Nanobody variants against nuclear transport factor 2

The target is nuclear transport factor 2 from Lasiosphaeria, possibly a single domain of it: MKPVGIDPEALELVKYYYEAFNSDRHALDILFRDDSTMSWEGNLWAGTAAITQMLVDLPFHALANEATSCTMQQTMHGGVVASAGNEAAEVLLQYAQTMVLAKDLRGYWYIQYQVVSFVDI

The starting nanobody, numbered sequentially along its chain: QVQLQESGGGLVQAGESLRLSCAASGGTSSIKIMGWFRQAPGKEREFVASIRVKSGFSYAMDFVKGRFTISRDNSKNTLYLQMNSLKPEDTAVYYCAARSSSGGFFGDQVDYYWGQGTQVTVSS

Predicted complex (target, then binder):
Amino acid sequence: MKPVGIDPEALELVKYYYEAFNSDRHALDILFRDDSTMSWEGNLWAGTAAITQMLVDLPFHALANEATSCTMQQTMHGGVVASAGNEAAEVLLQYAQTMVLAKDLRGYWYIQYQVVSFVDI
Amino acid sequence: QVQLQESGGGLVQAGESLRLSCAASGGTSSIKIMGWFRQAPGKEREFVASIRVKSGFSYAMDFVKGRFTISRDNSKNTLYLQMNSLKPEDTAVYYCAARSSSGGFFGDQVDYYWGQGTQVTVSS
Repeated sequence: MKPVGIDPEALELVKYYYEAFNSDRHALDILFRDDSTMSWEGNLWAGTAAITQMLVDLPFHALANEATSCTMQQTMHGGVVASAGNEAAEVLLQYAQTMVLAKDLRGYWYIQYQVVSFVDI
Repeated sequence: QVQLQESGGGLVQAGESLRLSCAASGGTSSIKIMGWFRQAPGKEREFVASIRVKSGFSYAMDFVKGRFTISRDNSKNTLYLQMNSLKPEDTAVYYCAARSSSGGFFGDQVDYYWGQGTQVTVSS
């Protein structure tokens, strides 16, 4: 089902995220800004350099390749909340991920906040 | 100072192909990302595709995915955009762009060096 009212470029950002995450994590740097934060298992990383380096340093096979679910909702300030997870029983580690996307002053989308939690089963 | 020179634009019929080139010179060793943007009459400039110089990772927007291919010749510092199955809505000025910074979002125009643009016109 296609999300109603979601800017196509915000959808493209999410597609870019997973393509880069699975092939070249250095390429994720363009999705973050100085005000970006990422929560990973309760630890906080801030800014493009720190967030990108943390993602690059994740061990091989830390996450499954693709989200099995993804929902998106427009916020009242014109941003987008994207929630995704991998709940397949065959994966070693299940996770839930939320991204809050915003437009910067030039009108380009970026990840303002991101939270990743692993799901114990 | 990085300088970018586009070439290869022109007038073509719908369904035909064009290959755009962008030669980069001056201080190019610091370039991390190159890309193509386009601007149609009366519209804002939009991102088309990018490639990271070191890794070769490329990304193209869905509206051109499968039809346009971005590539780079490392030995010549030349960026290419192969445009196949062209449609009238692809009519625009196409800009080559390069950036040396690793921070920011894709489509951020503040940190790019820009070429002058090359016109692509697709008639039906």

All structures and binding changes here are computer predictions, not laboratory measurements.

1. In the binder's CDR2, Arg52 rests on target Ala27 and forms a salt bridge with Asp29, while Tyr59 hydrogen-bonds to target Glu12 and lies against Tyr16 and Glu19. What does R52T/Y59P do? Result: Predicted affinity decreases, and no reliable pose emerges. Threonine may be too short and proline lacks tyrosine's ring and hydroxyl, but the effects cannot be separated. The starting design remains the template, the design on which edits are made and judged.

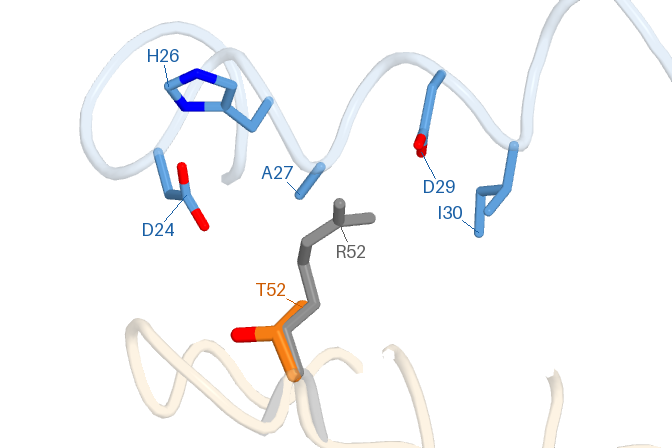
R52T overlaid on the template's pose near target Ala27 and Asp29, with the old side chain gray, the new one orange and target residues blue. The close-ups each come from a single predicted structure, whose polar contacts are dashed; the text follows the consensus of the predictions, so the two can differ.

2. Binder Ser102, in CDR3, grazes target Asp29 and Ile30. How does S102R fare? Result: The edit is computed to be unfavorable, and the binder's placement becomes uncertain. Arginine could in principle pair with Asp29, but may be too bulky here.

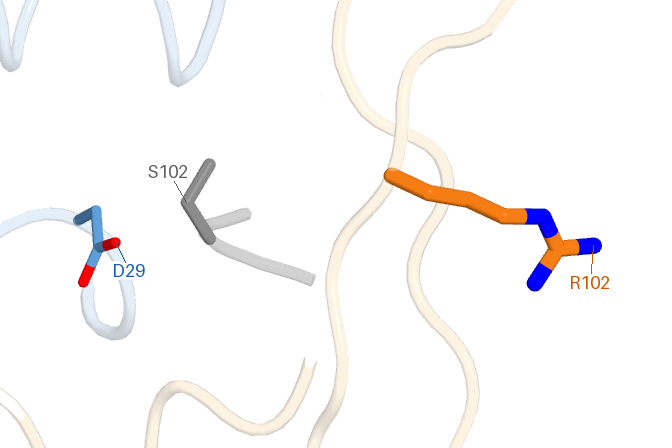
S102R overlaid on the template's pose near target Asp29.

3. Neighboring Gly103 makes only slight contact with target Asp29. What follows from G103P? Result: Predicted affinity falls, with no dependable pose. Proline restricts the backbone and removes its amide hydrogen, so the loop may need glycine's freedom.

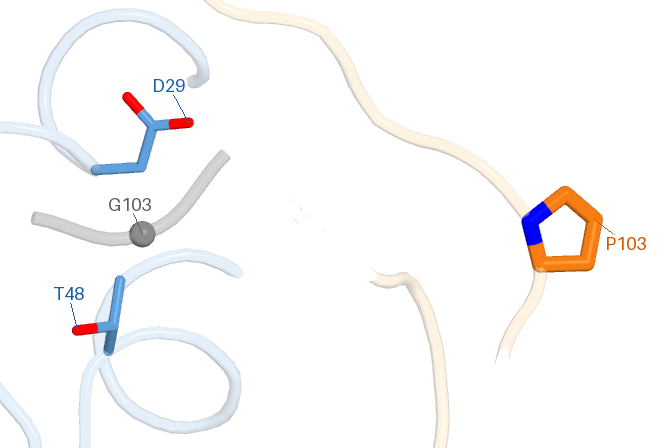
G103P overlaid on the template's pose near target Asp29 and Thr48.

4. Binder Tyr59 hydrogen-bonds to both the side chain and backbone of target Glu12 and packs against Tyr16 and Glu19. What is the effect of Y59R? Result: Predicted affinity decreases, and the complex cannot be placed with confidence. Despite the nearby acids, a flexible positive side chain is probably a poor substitute for a flat ring against this helix.

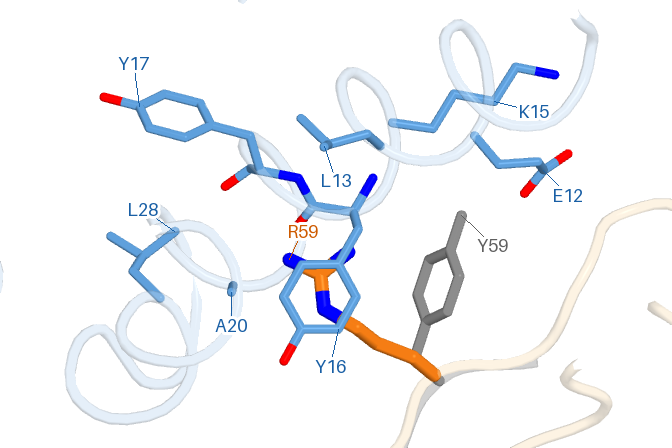
Y59R overlaid on the template's pose near target Glu12, Lys15 and Tyr16.

5. Binder Arg52 packs against target Ala27 and pairs with Asp29. What happens with R52H? Result: Predicted affinity rises sharply, and this variant becomes the template. His52 keeps the Ala27 contact and hydrogen-bonds to Asp29. Binder Tyr59 gains contact with target Lys15, and binder Arg99 and Asp111 engage target Tyr108, while binder Ser55 and Phe57 release target Asp24. The compact polar ring may let the whole binder settle more snugly.

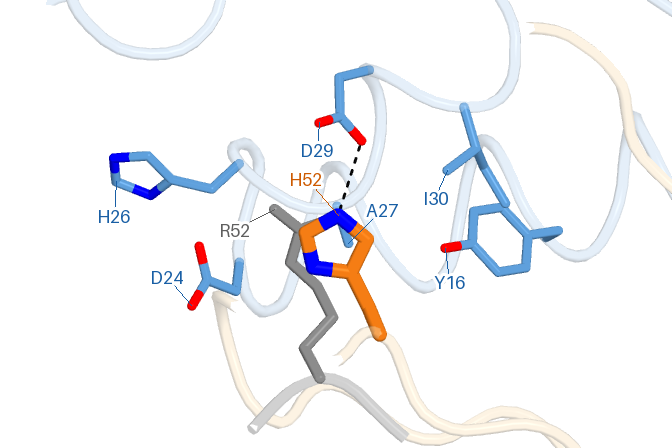
R52H near target Asp24, Ala27 and Asp29.

6. Binder Lys32, in CDR1, has no persistent target contact, while Phe105, in CDR3, leans on target Tyr16. How does K32L/F105L compare? Result: The pair is computed to be strongly unfavorable and yields no trustworthy pose. Losing aromatic packing could matter, as could an indirect effect of Lys32 on the loops, but neither edit is isolated.

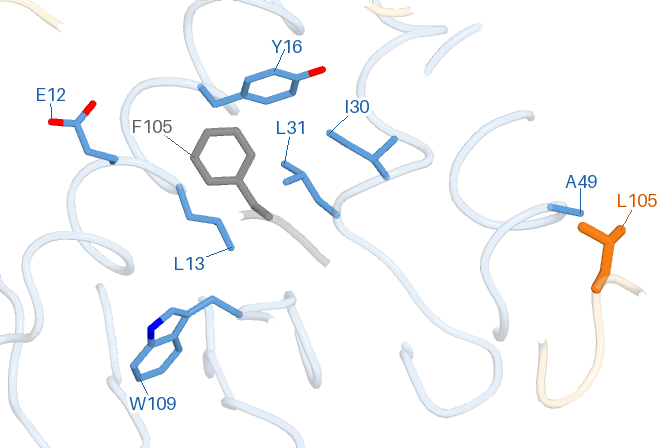
F105L overlaid on the template's pose near target Leu13, Tyr16 and Ile30.

7. Binder Gly104 brushes target Ile30, Tyr108 and Trp109. What does G104N change? Result: Predicted affinity is essentially unchanged, and the template stays. Asn104 keeps these light contacts and also grazes target Leu13. There seems to be room for a small side chain, but little for it to grip.

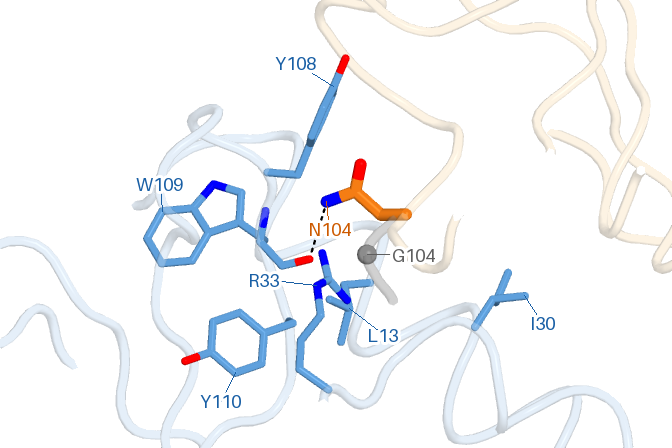
G104N near target Leu13, Ile30, Tyr108 and Trp109.

8. Binder His52 contacts target Ala27 and Asp29, and Gly103 now skims target Ile30, Arg33 and Tyr108. What comes of H52R/G103D? Result: Predicted affinity falls steeply. Arg52 restores the Asp29 salt bridge, but binder Arg99 and Asp111 lose target Tyr108, and Asp103 only grazes target Ile30 and Arg106. Undoing the edit of variant 5 could explain the loss by itself, leaving the role of G103D unknown.

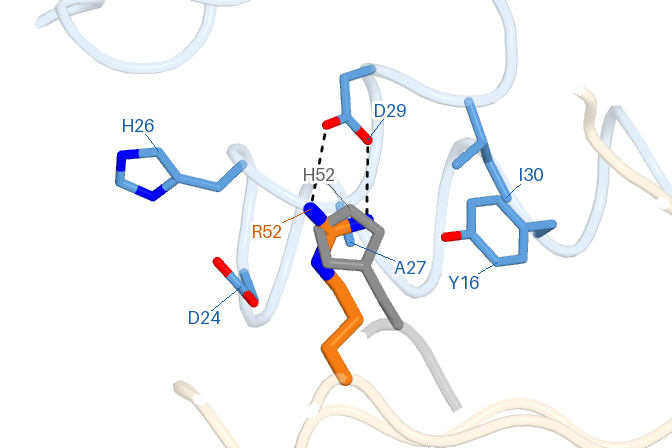
H52R near target Asp24, Ala27 and Asp29.

9. In the His52 template, binder Ser102 lies at the fringe of target Arg33 and Arg106. How does S102R do in this setting? Result: Predicted affinity decreases greatly, and no convincing pose is found. A long positive side chain near these arginines may be repelled or crowded.

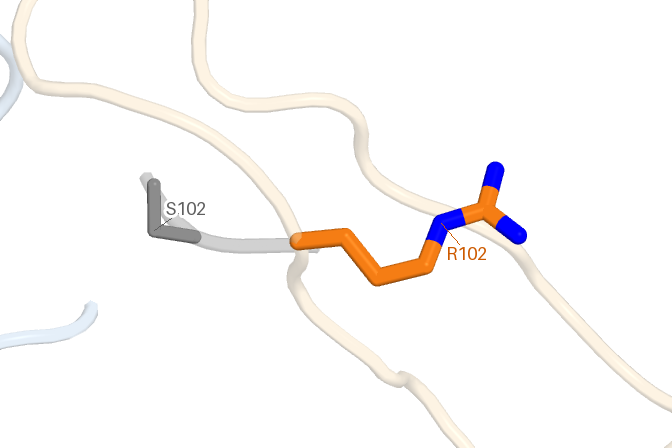
S102R overlaid on the template's pose, with no target residue close enough to draw.

10. Binder His52 sits on target Ala27 and hydrogen-bonds to Asp29. What is the outcome of H52F? Result: The edit is computed to be highly unfavorable, leaving the pose unresolved. Phenylalanine is somewhat larger and cannot hydrogen-bond to Asp29, which suggests that the ring's polarity matters.

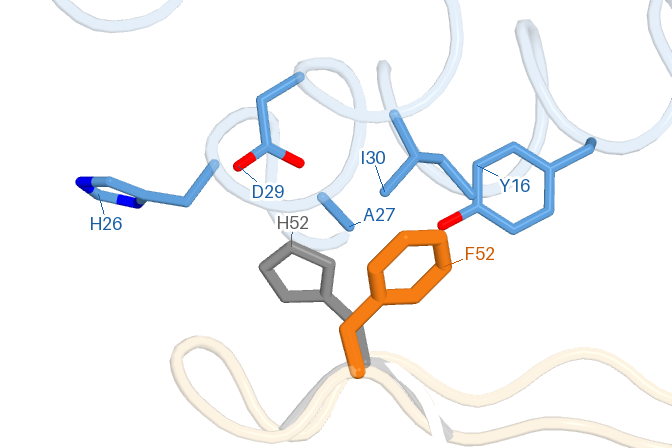
H52F overlaid on the template's pose near target Ala27, Asp29 and Ile30.

11. Binder Lys32 has no lasting contact, and Ser101, in CDR3, lightly touches target Arg106 and Tyr108. What does K32L/S101E do? Result: Predicted affinity drops markedly, without a reliable pose. The earlier contacts do not explain this. K32L is shared with variant 6, which casts suspicion on it without proving it responsible.

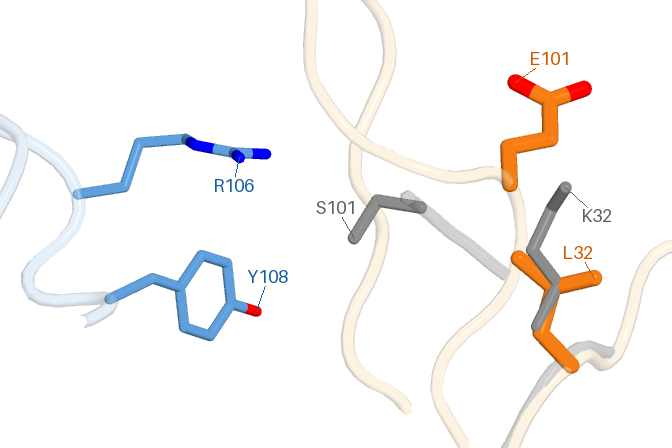
K32L/S101E overlaid on the template's pose, with target Arg106 and Tyr108.

12. Binder Ser101 grazes target Arg106 and Tyr108, while Val110, also in CDR3, now has no stable contact. How does S101E/V110A fare? Result: Predicted affinity increases, and both edits join the template. Glu101 forms a salt bridge with target Arg106, and binder Gln109 gains a hydrogen bond to the backbone of target Gly107, although binder Arg99 now lies near the like-charged Arg106. Ala110 makes no steady contact. The charge pair is a plausible cause, but a contribution from V110A cannot be excluded.

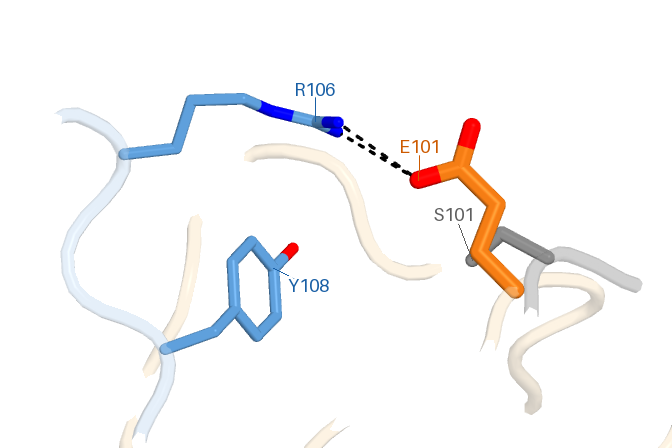
S101E near target Arg106 and Tyr108.

13. Binder Arg99, in CDR3, packs against target Tyr108 close to the positive Arg33 and Arg106, and Ser102 now rests on target Ile30. What follows from R99Q/S102R? Result: Predicted affinity holds about level, so neither edit is kept. Gln99 only brushes Tyr108, and Arg102 sits near target Arg33. Binder Phe106 gains target Leu31, while binder Gly104 and Gln109 lose hydrogen bonds. Repulsion relieved at one position may simply return at the other.

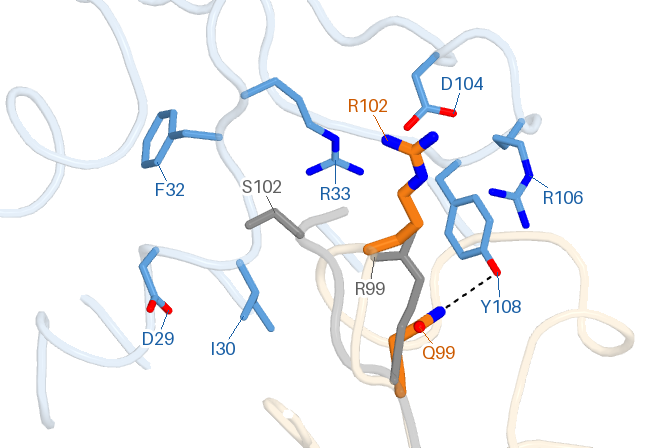
R99Q/S102R near target Ile30, Arg33, Arg106 and Tyr108.

14. Binder Ser102 packs against target Ile30, and Phe105 has no consistent contact in this template. What is the effect of S102R/F105L? Result: The pair is computed to be unfavorable. Arg102 keeps Ile30, pairs with target Asp34 and hydrogen-bonds to Thr48, and Leu105 reaches target Tyr16. However, binder Gly104, Phe106 and Gln109 lose contacts with target Trp109, Leu13 and Gly107, respectively. The new contacts may come at the cost of displacing CDR3.

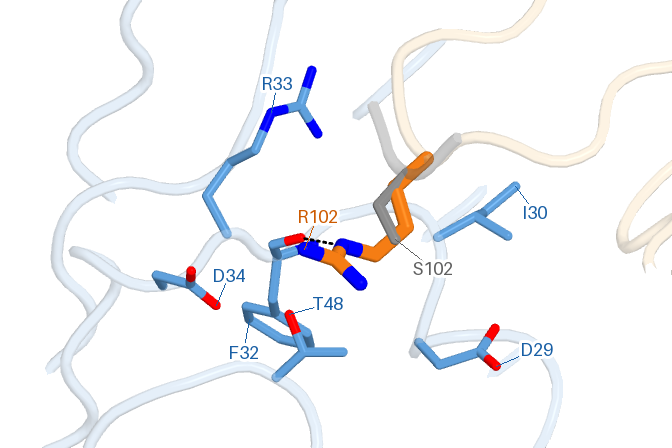
S102R near target Ile30, Asp34 and Thr48.

15. With binder Ser102 still against target Ile30, what does S102R do alone in the Glu101 template? Result: Predicted affinity falls. Arg102 finds no steady partner, binder Gly103 and Gly104 lose their backbone hydrogen bonds to target Ile30 and Trp109, and binder Phe106 leaves target Tyr16. Serine probably lets the loop lie closer to the target.

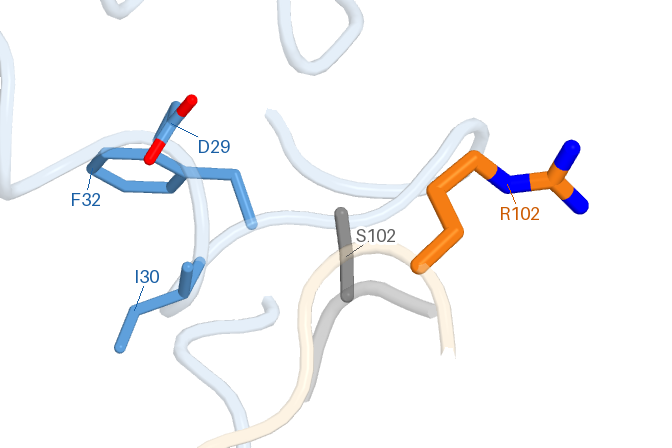
S102R near target Asp29, Ile30 and Phe32.

16. Binder Arg99 lies on target Tyr108, near Arg33 and Arg106. How does R99V compare? Result: There is no appreciable change in predicted affinity, and the template is retained. Val99 makes no lasting contact. Binder Ile33, Ser102 and Phe106 gain contacts with target Ile30, Arg106 and Leu31, respectively, but binder Gly103 and Gly104 lose their backbone hydrogen bonds. These changes and the relief of repulsion appear to cancel out.

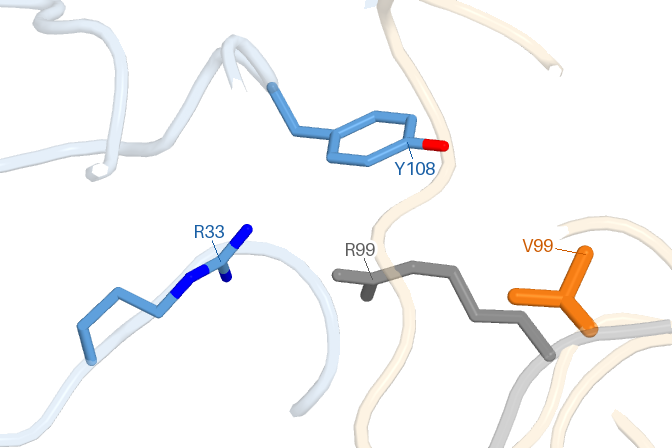
R99V near target Arg33 and Tyr108.

The best design is variant 12, carrying R52H/S101E/V110A. Its predicted affinity is far above that of the start, though its modelled interface is only moderately certain.

Its sequence: QVQLQESGGGLVQAGESLRLSCAASGGTSSIKIMGWFRQAPGKEREFVASIHVKSGFSYAMDFVKGRFTISRDNSKNTLYLQMNSLKPEDTAVYYCAARSESGGFFGDQADYYWGQGTQVTVSS

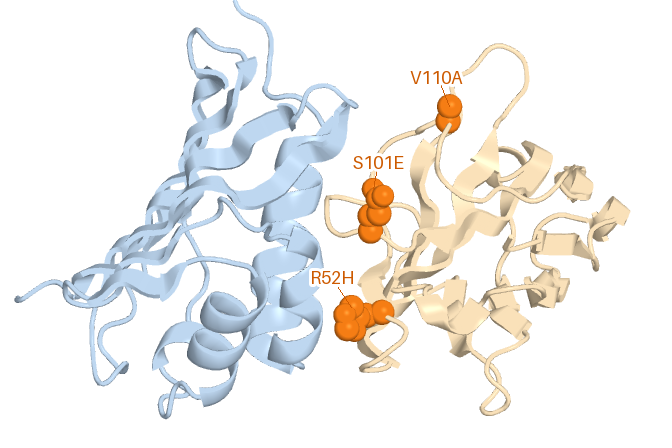
The final complex, with the target pale blue, the binder pale orange and side chains that differ from the start as orange spheres.

For this target, the predictions favor aromatic side chains along the helical surface from Glu9 to Ala27, supplied by binder Phe57, Tyr59 and Phe106. Framework Asp62 and Lys65 complement target Lys15 and Glu19, although of these binder positions only 59 was varied. At binder position 52, they favor histidine, a compact polar ring that covers target Ala27 and hydrogen-bonds to Asp29.

In CDR3, the predictions favor acidic residues facing target Arg106, as binder Glu101 and Asp111 do, with Gln109, Asp111 and Tyr112 packed around target Tyr108. Small residues at binder positions 102 to 104 appear to let the backbone hydrogen-bond to target Ile30 and Trp109. Position 99 tolerates valine, and 104 tolerated asparagine in an earlier template.

The predictions argue against arginine or phenylalanine at 52, arginine at 59 and proline at 103. Arginine at 102 was unfavorable except alongside R99Q, where it brought no gain. K32L and Y59P also warrant caution, though neither was tried alone.